# Side chain by side chain: a minibinder for a polyketide cyclase

Target, a polyketide cyclase from Gammaproteobacteria: MLSIPFTVRRSIEIDKPPDSIFTSISDFNTWRSWSPWLSQEPECPVEIGGVPGKPGHKQSWDGKKIGSGHMELSTVVPGQTLEYDLSFVKPWKSQSKAAFEFEQEGQATRVTWSMEGTLPIFLFFMKKKMSAMVAKDYERGLAMLKKLLEAET

Starting minibinder: NPPPTRSESIFMLMEGARATFIAIQKDGSIGDEDKAQVAADFKDFSEDHLDLYLDAVAEERAAQ

Backbone model:
Amino acid sequence: MLSIPFTVRRSIEIDKPPDSIFTSISDFNTWRSWSPWLSQEPECPVEIGGVPGKPGHKQSWDGKKIGSGHMELSTVVPGQTLEYDLSFVKPWKSQSKAAFEFEQEGQATRVTWSMEGTLPIFLFFMKKKMSAMVAKDYERGLAMLKKLLEAET
Amino acid sequence: NPPPTRSESIFMLMEGARATFIAIQKDGSIGDEDKAQVAADFKDFSEDHLDLYLDAVAEERAAQ
Repeated sequence: MLSIPFTVRRSIEIDKPPDSIFTSISDFNTWRSWSPWLSQEPECPVEIGGVPGKPGHKQSWDGKKIGSGHMELSTVVPGQTLEYDLSFVKPWKSQSKAAFEFEQEGQATRVTWSMEGTLPIFLFFMKKKMSAMVAKDYERGLAMLKKLLEAET
Repeated sequence: NPPPTRSESIFMLMEGARATFIAIQKDGSIGDEDKAQVAADFKDFSEDHLDLYLDAVAEERAAQ
């Protein structure tokens, strides 16, 4: 498949230790509370499988507004890195990789969310807009995650 | 000027994709196998977005 690559990277500082943030993100059961896409479609069907925090842990969604796809945890470096294989099916098929990286900064953690995405070649003119849309989604998701986790005792 | 409606946005995307698709099919430096794969992907894209477009038109008419 001829495709156009694009990348997105956004970071936020969360006033929690890396392990607590890592535990939340590595469990797809928490994502409905902070995912920028699932928050837009609360009724979106989601199936979750595998063991949270372990490679093979996966979610599949089939939304009317947010599209459909699946995401599988592929690499786990405890407290440091989570890598995912991400497949979009609708509105168009694409394969991507996503990752979270955790860097302790004193009492807080810098959480970086990144994506290496693709577009079908006949949508090359959308590269800049698509990158900006995903970046804004990532910023919103990270902000909701920060609010969620910092409200915990 | 008001922002495009949802149906107008889908139509504009479909038109841009179609123009680009046509240019790809005319490009002599692209092999036949690659052109065939792009055509299959464009067919899937077009069918899905036509459905989205018609749904958006229906919703906008019902809101009037």

Every structure and every shift in binding described here is computed, and none has been measured.

## 1. What does D41H+F45L do?

In the binder's second helix, Asp41 touches the target's Met1 and Phe122, while Phe45 rests against the target's Trp92, Phe122 and Leu123.

Prediction: Affinity is much lower than for the starting design, which remains the baseline. The variant cannot be placed reliably on the target. Leucine may fill that aromatic patch less well than phenylalanine, though histidine could also be responsible.

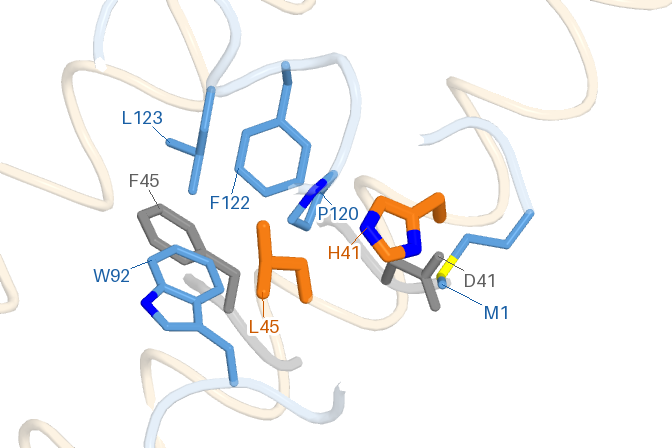
F45L and D41H near the target's Met1, Trp92 and Phe122, with old side chains gray, new ones orange and target residues blue. Throughout, dashed lines are the polar contacts of just the one model drawn; the text goes by what most predictions agree on, which may be fewer bonds.

## 2. How does D48F+H49Y compare?

Farther along that helix, Asp48 only grazes the target's Lys90 and Pro91, and His49 touches Pro91.

Prediction: Affinity is much higher, and both changes enter the baseline. Phe48 lies against the target's Lys64, Gly67, Lys90 and Pro91, Tyr49 keeps the proline contact, and the binder's Phe45 gains a backbone-to-backbone hydrogen bond with Pro91. A flat ring plausibly suits a surface of proline, glycine and lysine carbon chains, although the two changes share the credit.

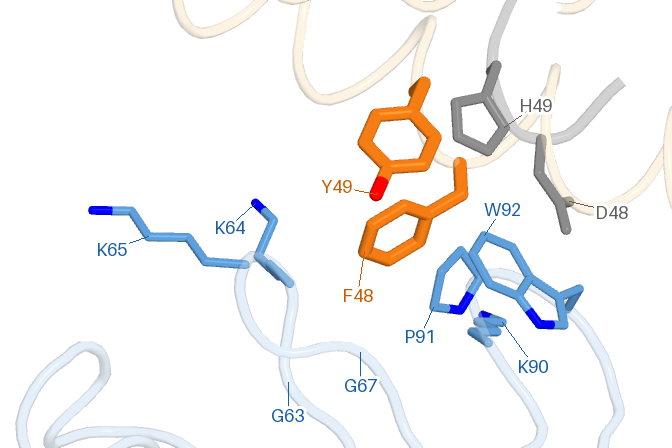
D48F and H49Y beside the target's Lys64, Gly67, Lys90 and Pro91.

## 3. What happens with D41T+F48I?

The binder's Asp41 now touches the target's Phe122, and Phe48 spans Lys64, Gly67, Lys90 and Pro91.

Prediction: Affinity comes out much lower, so the baseline stays. Thr41 adds contacts with the target's Met1 and Pro120, but Ile48 loses Lys64 and Gly67. The binder's Asp44 also loses a salt bridge to the target's Lys93. Isoleucine's shorter reach is one possible cause.

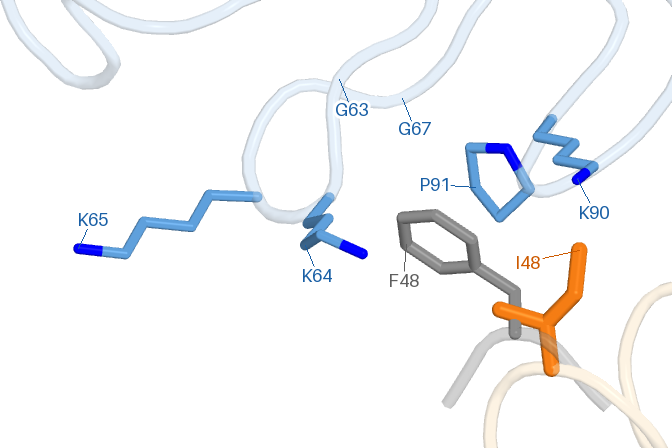
F48I with the target's Lys64, Gly67, Lys90 and Pro91.

## 4. Where does A17K+I24V lead?

In the binder's first helix, Ala17 touches the target's Phe122, and Ile24 meets both Ile121 and Phe122.

Prediction: With much lower affinity and no dependable binding mode, this variant is set aside. Lysine brings a long, charged side chain to a greasy surface, while valine removes a carbon from a hydrophobic contact. Either could be costly.

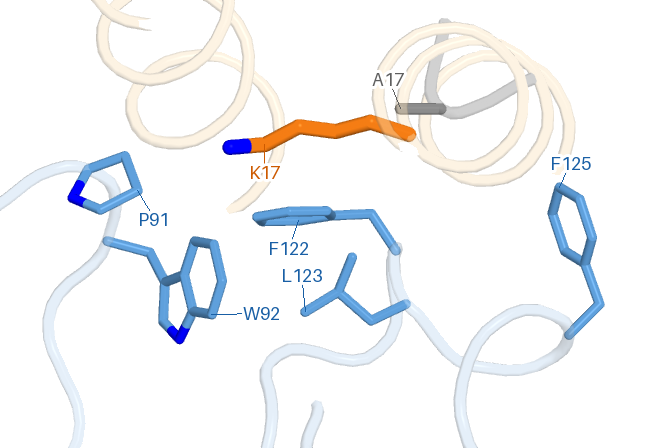
A17K near the target's Phe122, Leu123 and Phe125.

## 5. What is the effect of R6K+L13K?

Both positions are in the first helix. Arg6 has no consistent partner on the target, while Leu13 nestles against the target's Phe125 and Met126.

Prediction: The baseline holds, as the variant's affinity is much lower. Lys13 keeps Met126 but loses Phe125, and Lys6 sits near the target's Lys65. Weaker hydrophobic packing and repulsion between positive charges may both contribute.

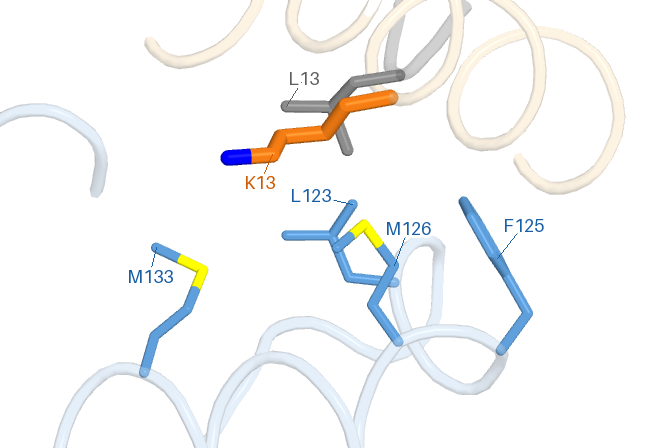
L13K beside the target's Phe125 and Met126.

## 6. How does A17V+D44N fare?

The binder's Ala17 contacts the target's Phe122, and Asp44, on the second helix, forms the salt bridge with the target's Lys93.

Prediction: Affinity is much lower, and neither change is kept. Val17 touches the target's Phe122, Leu123 and Phe125, and Phe48 adds Lys65, but neutral Asn44 gives up the salt bridge and only brushes Pro91. The lost charge pair may matter, or branched valine may crowd a space that suits alanine.

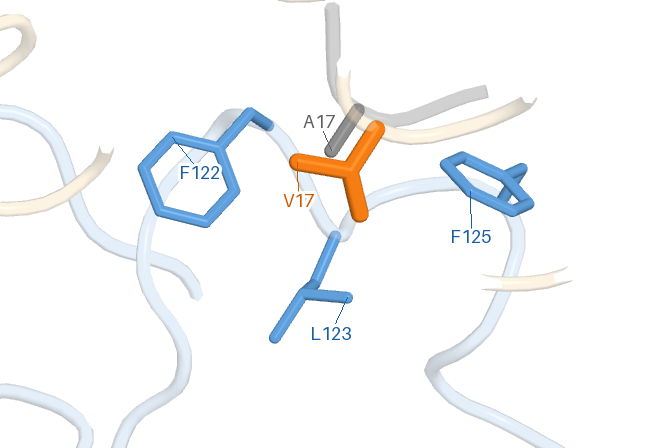
A17V facing the target's Phe122, Leu123 and Phe125.

## 7. What comes of G16R+D34E?

Gly16, in the first helix, has only glancing contact with the target's Phe122 and Phe125. Asp34, in the second, touches the target's Leu2.

Prediction: Affinity is higher, making this the new baseline. Arg16 leans against Phe125, and Glu34 still meets Leu2. Arginine offers an aromatic ring more surface than glycine does, and both new residues generally favor helices more than those they replace. Any of these effects could help.

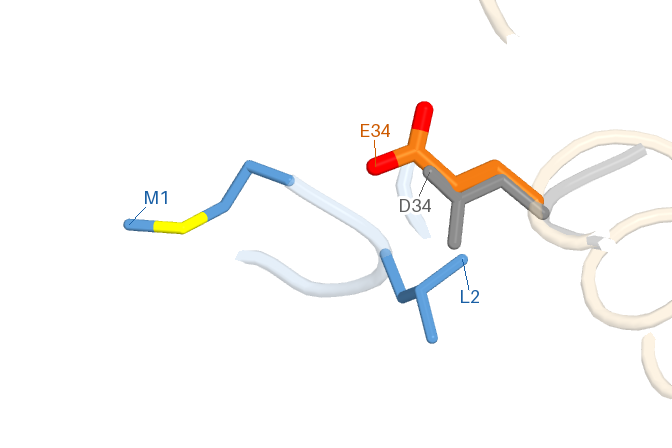
D34E next to the target's Met1 and Leu2.

## 8. What does L13W+A17M bring?

The binder's Leu13 sits against the target's Phe125 and Met126. One helical turn away, Ala17 now lightly skims Phe122, Leu123 and Phe125.

Prediction: Affinity is much lower, leaving the baseline unchanged. No trustworthy arrangement of the complex emerges. Both replacements are hydrophobic but larger, so together they may overfill the space between helix and target.

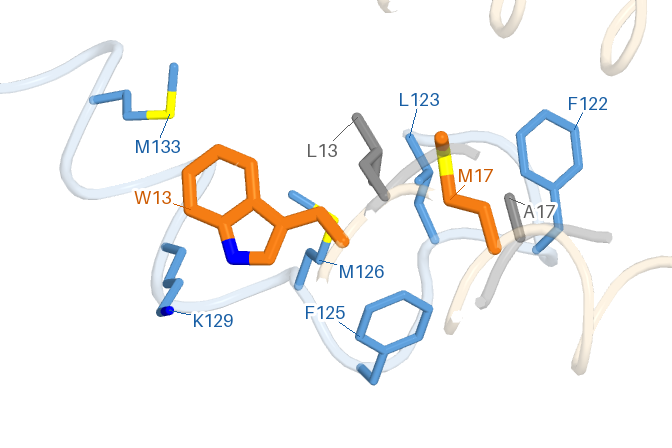
L13W and A17M near the target's Phe122, Leu123, Phe125 and Met126.

## 9. How does the design respond to F45L+F48D?

The binder's Phe45 contacts the target's Trp92, Phe122 and Leu123, and its backbone hydrogen-bonds to that of Pro91. Phe48 covers the target's Lys64, Gly67, Lys90 and Pro91.

Prediction: Much lower affinity rules this variant out, and its position on the target is uncertain. Removing both rings probably strips away much of the second helix's packing. Aspartate's attraction to the nearby lysines apparently cannot compensate.

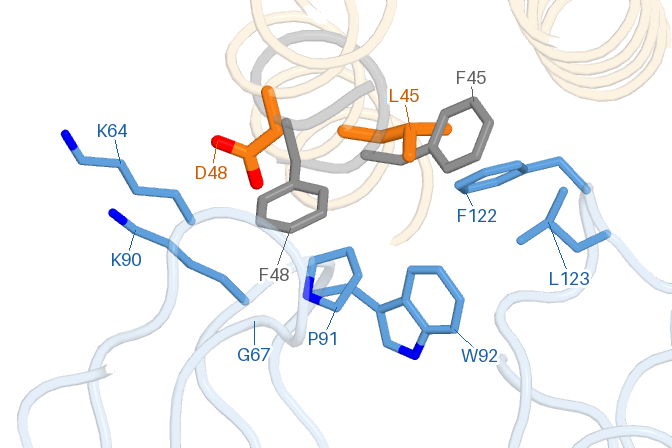
F48D and F45L, overlaid on the earlier design's pose, near the target's Lys64, Pro91, Trp92 and Phe122.

## 10. What about I24E+F48D?

The binder's Ile24 lies against the target's Ile121 and Phe122, while Phe48 occupies the patch around Lys64 and Pro91.

Prediction: Affinity is again much lower, with no reliable placement, and the baseline stands. Each change swaps a hydrophobic contact for a carboxylate, which is costly to pull out of water. That may explain the result, though neither change is tested alone.

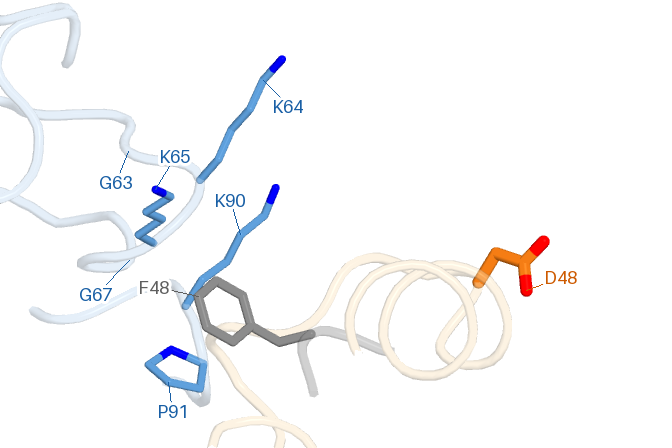
F48D, overlaid on the earlier design's pose, beside the target's Lys64, Gly67, Lys90 and Pro91.

## 11. What does F42Y+D44E do?

On the second helix, Phe42 touches the target's Phe122, and Asp44 pairs with the target's Lys93.

Prediction: Affinity is lower, so both changes are dropped. Tyr42 retains Phe122, but the binder's Val38 loses its contact with that ring. Glu44 keeps the charge yet misses the salt bridge, merely skimming the target from Val89 to Trp92. An extra hydroxyl or a longer acid may be enough to disturb the fit.

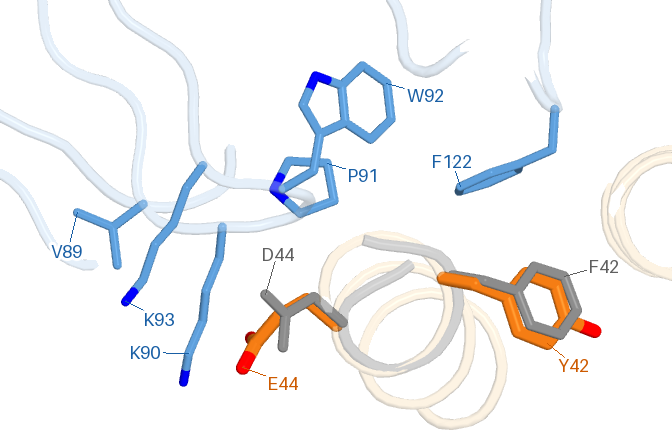
D44E and F42Y with the target's Pro91, Trp92, Lys93 and Phe122.

## 12. How does R16S+E34F compare?

The binder's Arg16 rests on the target's Phe125, and Glu34 touches the target's Leu2.

Prediction: The variant has lower affinity and does not replace the baseline. Ser16 contacts the target's Met126 instead of Phe125, Phe34 still meets Leu2, and Val38 again loses Phe122. Serine's reduced coverage of Phe125 may be the cost, and the new ring at position 34 finds no additional partner.

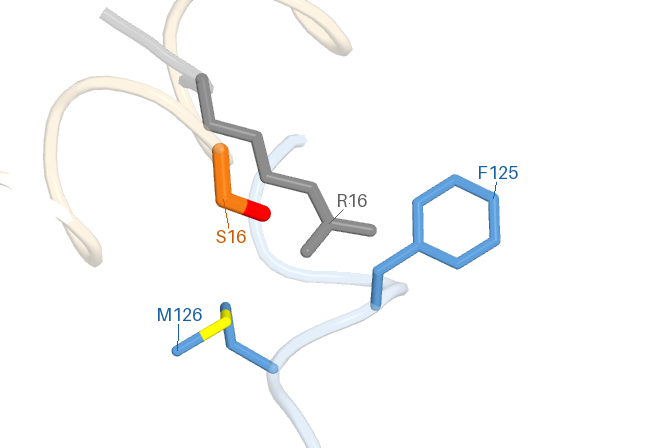
R16S near the target's Phe125 and Met126.

## 13. What happens with T20A+D41T?

Thr20, on the first helix, touches the target's Phe122 and Phe124. Asp41, on the second, touches Pro120 and Phe122.

Prediction: Affinity is higher, and the pair joins the baseline. Ala20 keeps both phenylalanines, Thr41 adds the target's Met1 and Trp92, and Asp44 now lies against Trp92. The gain comes despite losing the Lys93 salt bridge and the backbone hydrogen bond to Pro91.

Removing a hydroxyl and a charge from beside hydrophobic residues plausibly helps. D41T also appeared in variant 3, which points suspicion there toward F48I, although the backgrounds differ.

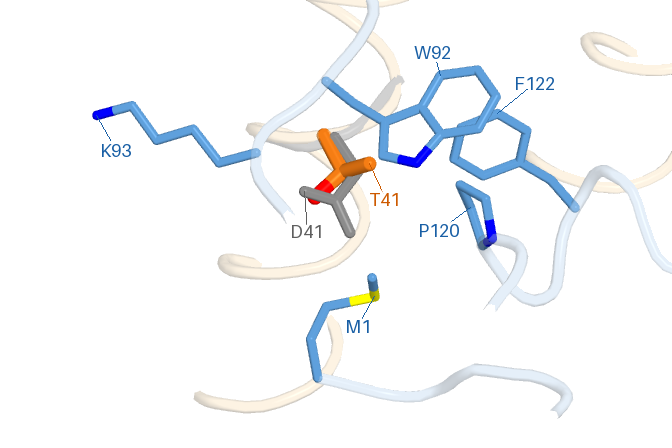
D41T among the target's Met1, Trp92, Pro120 and Phe122.

## 14. What is the effect of I30L+Y49M?

Ile30, in the loop between the binder's helices, touches the target's Leu2. Tyr49 rests against the target's Pro91.

Prediction: Affinity is about the same, and the baseline is retained. Leu30 preserves the Leu2 contact, Met49 has no lasting partner, and Phe45 regains its backbone hydrogen bond with Pro91. The tyrosine contact may be dispensable, or small gains and losses may cancel.

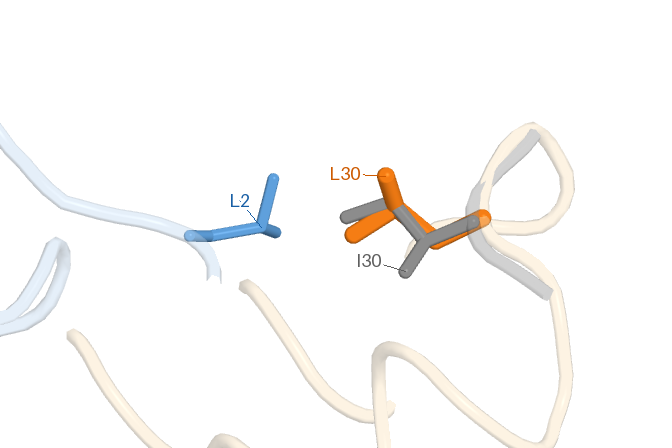
I30L beside the target's Leu2.

## 15. Where does A17I+F48Y lead?

The binder's Ala17 just reaches the target's Phe122, Leu123 and Phe125, while Phe48 lies across Lys64, Gly67, Lys90 and Pro91.

Prediction: Affinity is much lower, and the variant is discarded. Ile17 presses more fully against alanine's neighbors. Tyr48 hydrogen-bonds to the backbone of Lys64, Lys65 and Gly67, though it no longer packs against Lys64, and Asp44 loses Trp92.

The contacts alone do not explain so large a drop. Crowding at position 17 would fit the outcomes with lysine, valine and methionine there, but each came with a second change.

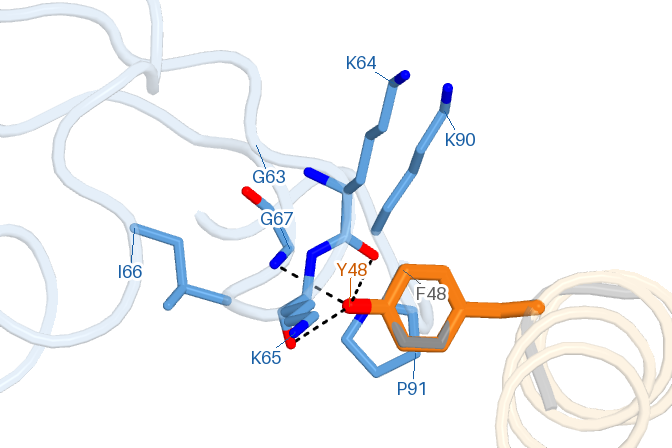
F48Y with the target's Lys64, Lys65, Gly67, Lys90 and Pro91.

## 16. How does R16A+L52E fare?

The binder's Arg16 contacts the target's Phe125. Leu52, on the second helix, brushes the target's Lys64 and Lys65.

Prediction: Affinity is lower, so the baseline stays. Ala16 still touches Phe125, Glu52 grazes Lys64 without forming a salt bridge, and Phe48 loses Lys64. As with serine, a short side chain at position 16 may cover too little, or glutamate may unsettle the packing around Phe48.

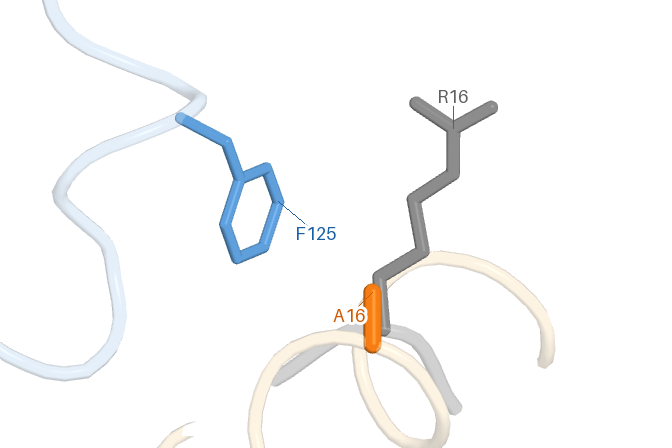
R16A next to the target's Phe125.

## What this target wants from a binder

The best design is variant 13, which carries G16R+T20A+D34E+D41T+D48F+H49Y. Its interface is modelled with confidence, and its predicted affinity is much higher than the starting design's.

Final sequence: NPPPTRSESIFMLMERARAAFIAIQKDGSIGDEEKAQVAATFKDFSEFYLDLYLDAVAEERAAQ

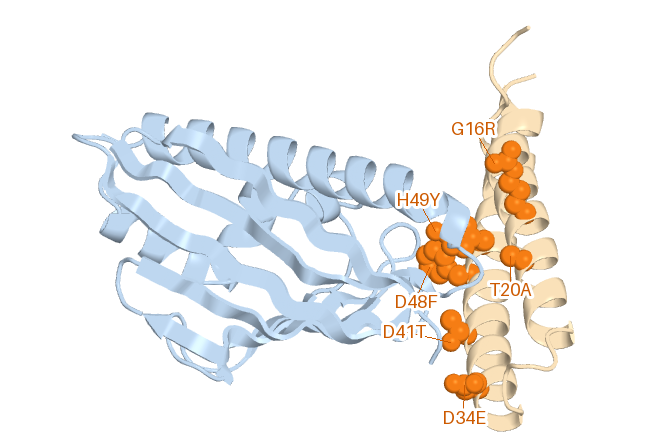
The final complex, with the target pale blue, the binder pale orange and side chains that differ from the start as orange spheres.

Because every variant pairs two changes, preferences at single positions are inferences. The predictions favor a mostly hydrophobic face around the target's Ile121 to Met126. The binder's first helix supplies medium-sized aliphatic side chains at Leu13 and Ile24, a long one at Arg16, and small ones at Ala17 and Ala20. From the second helix, Val38, uncharged Thr41 and aromatic Phe42 and Phe45 gather around the target's Phe122.

On one flank, the predictions favor phenylalanine at binder position 48, across the target's Lys64, Gly67, Lys90 and Pro91, with Asp44 beside Trp92. On the other, the binder's Ile30 meets Leu2, and Gln37 hydrogen-bonds to the backbone of Met1. Positions 30 and 49 appear to tolerate other hydrophobic residues.

The predictions argue against enlarging Ala17, shortening Arg16, replacing either Phe45 or Phe48, and putting charges at positions 13, 24 or 48. Extra hydrogen bonds do not guarantee higher predicted affinity here, where close, uncrowded hydrophobic packing appears to matter more.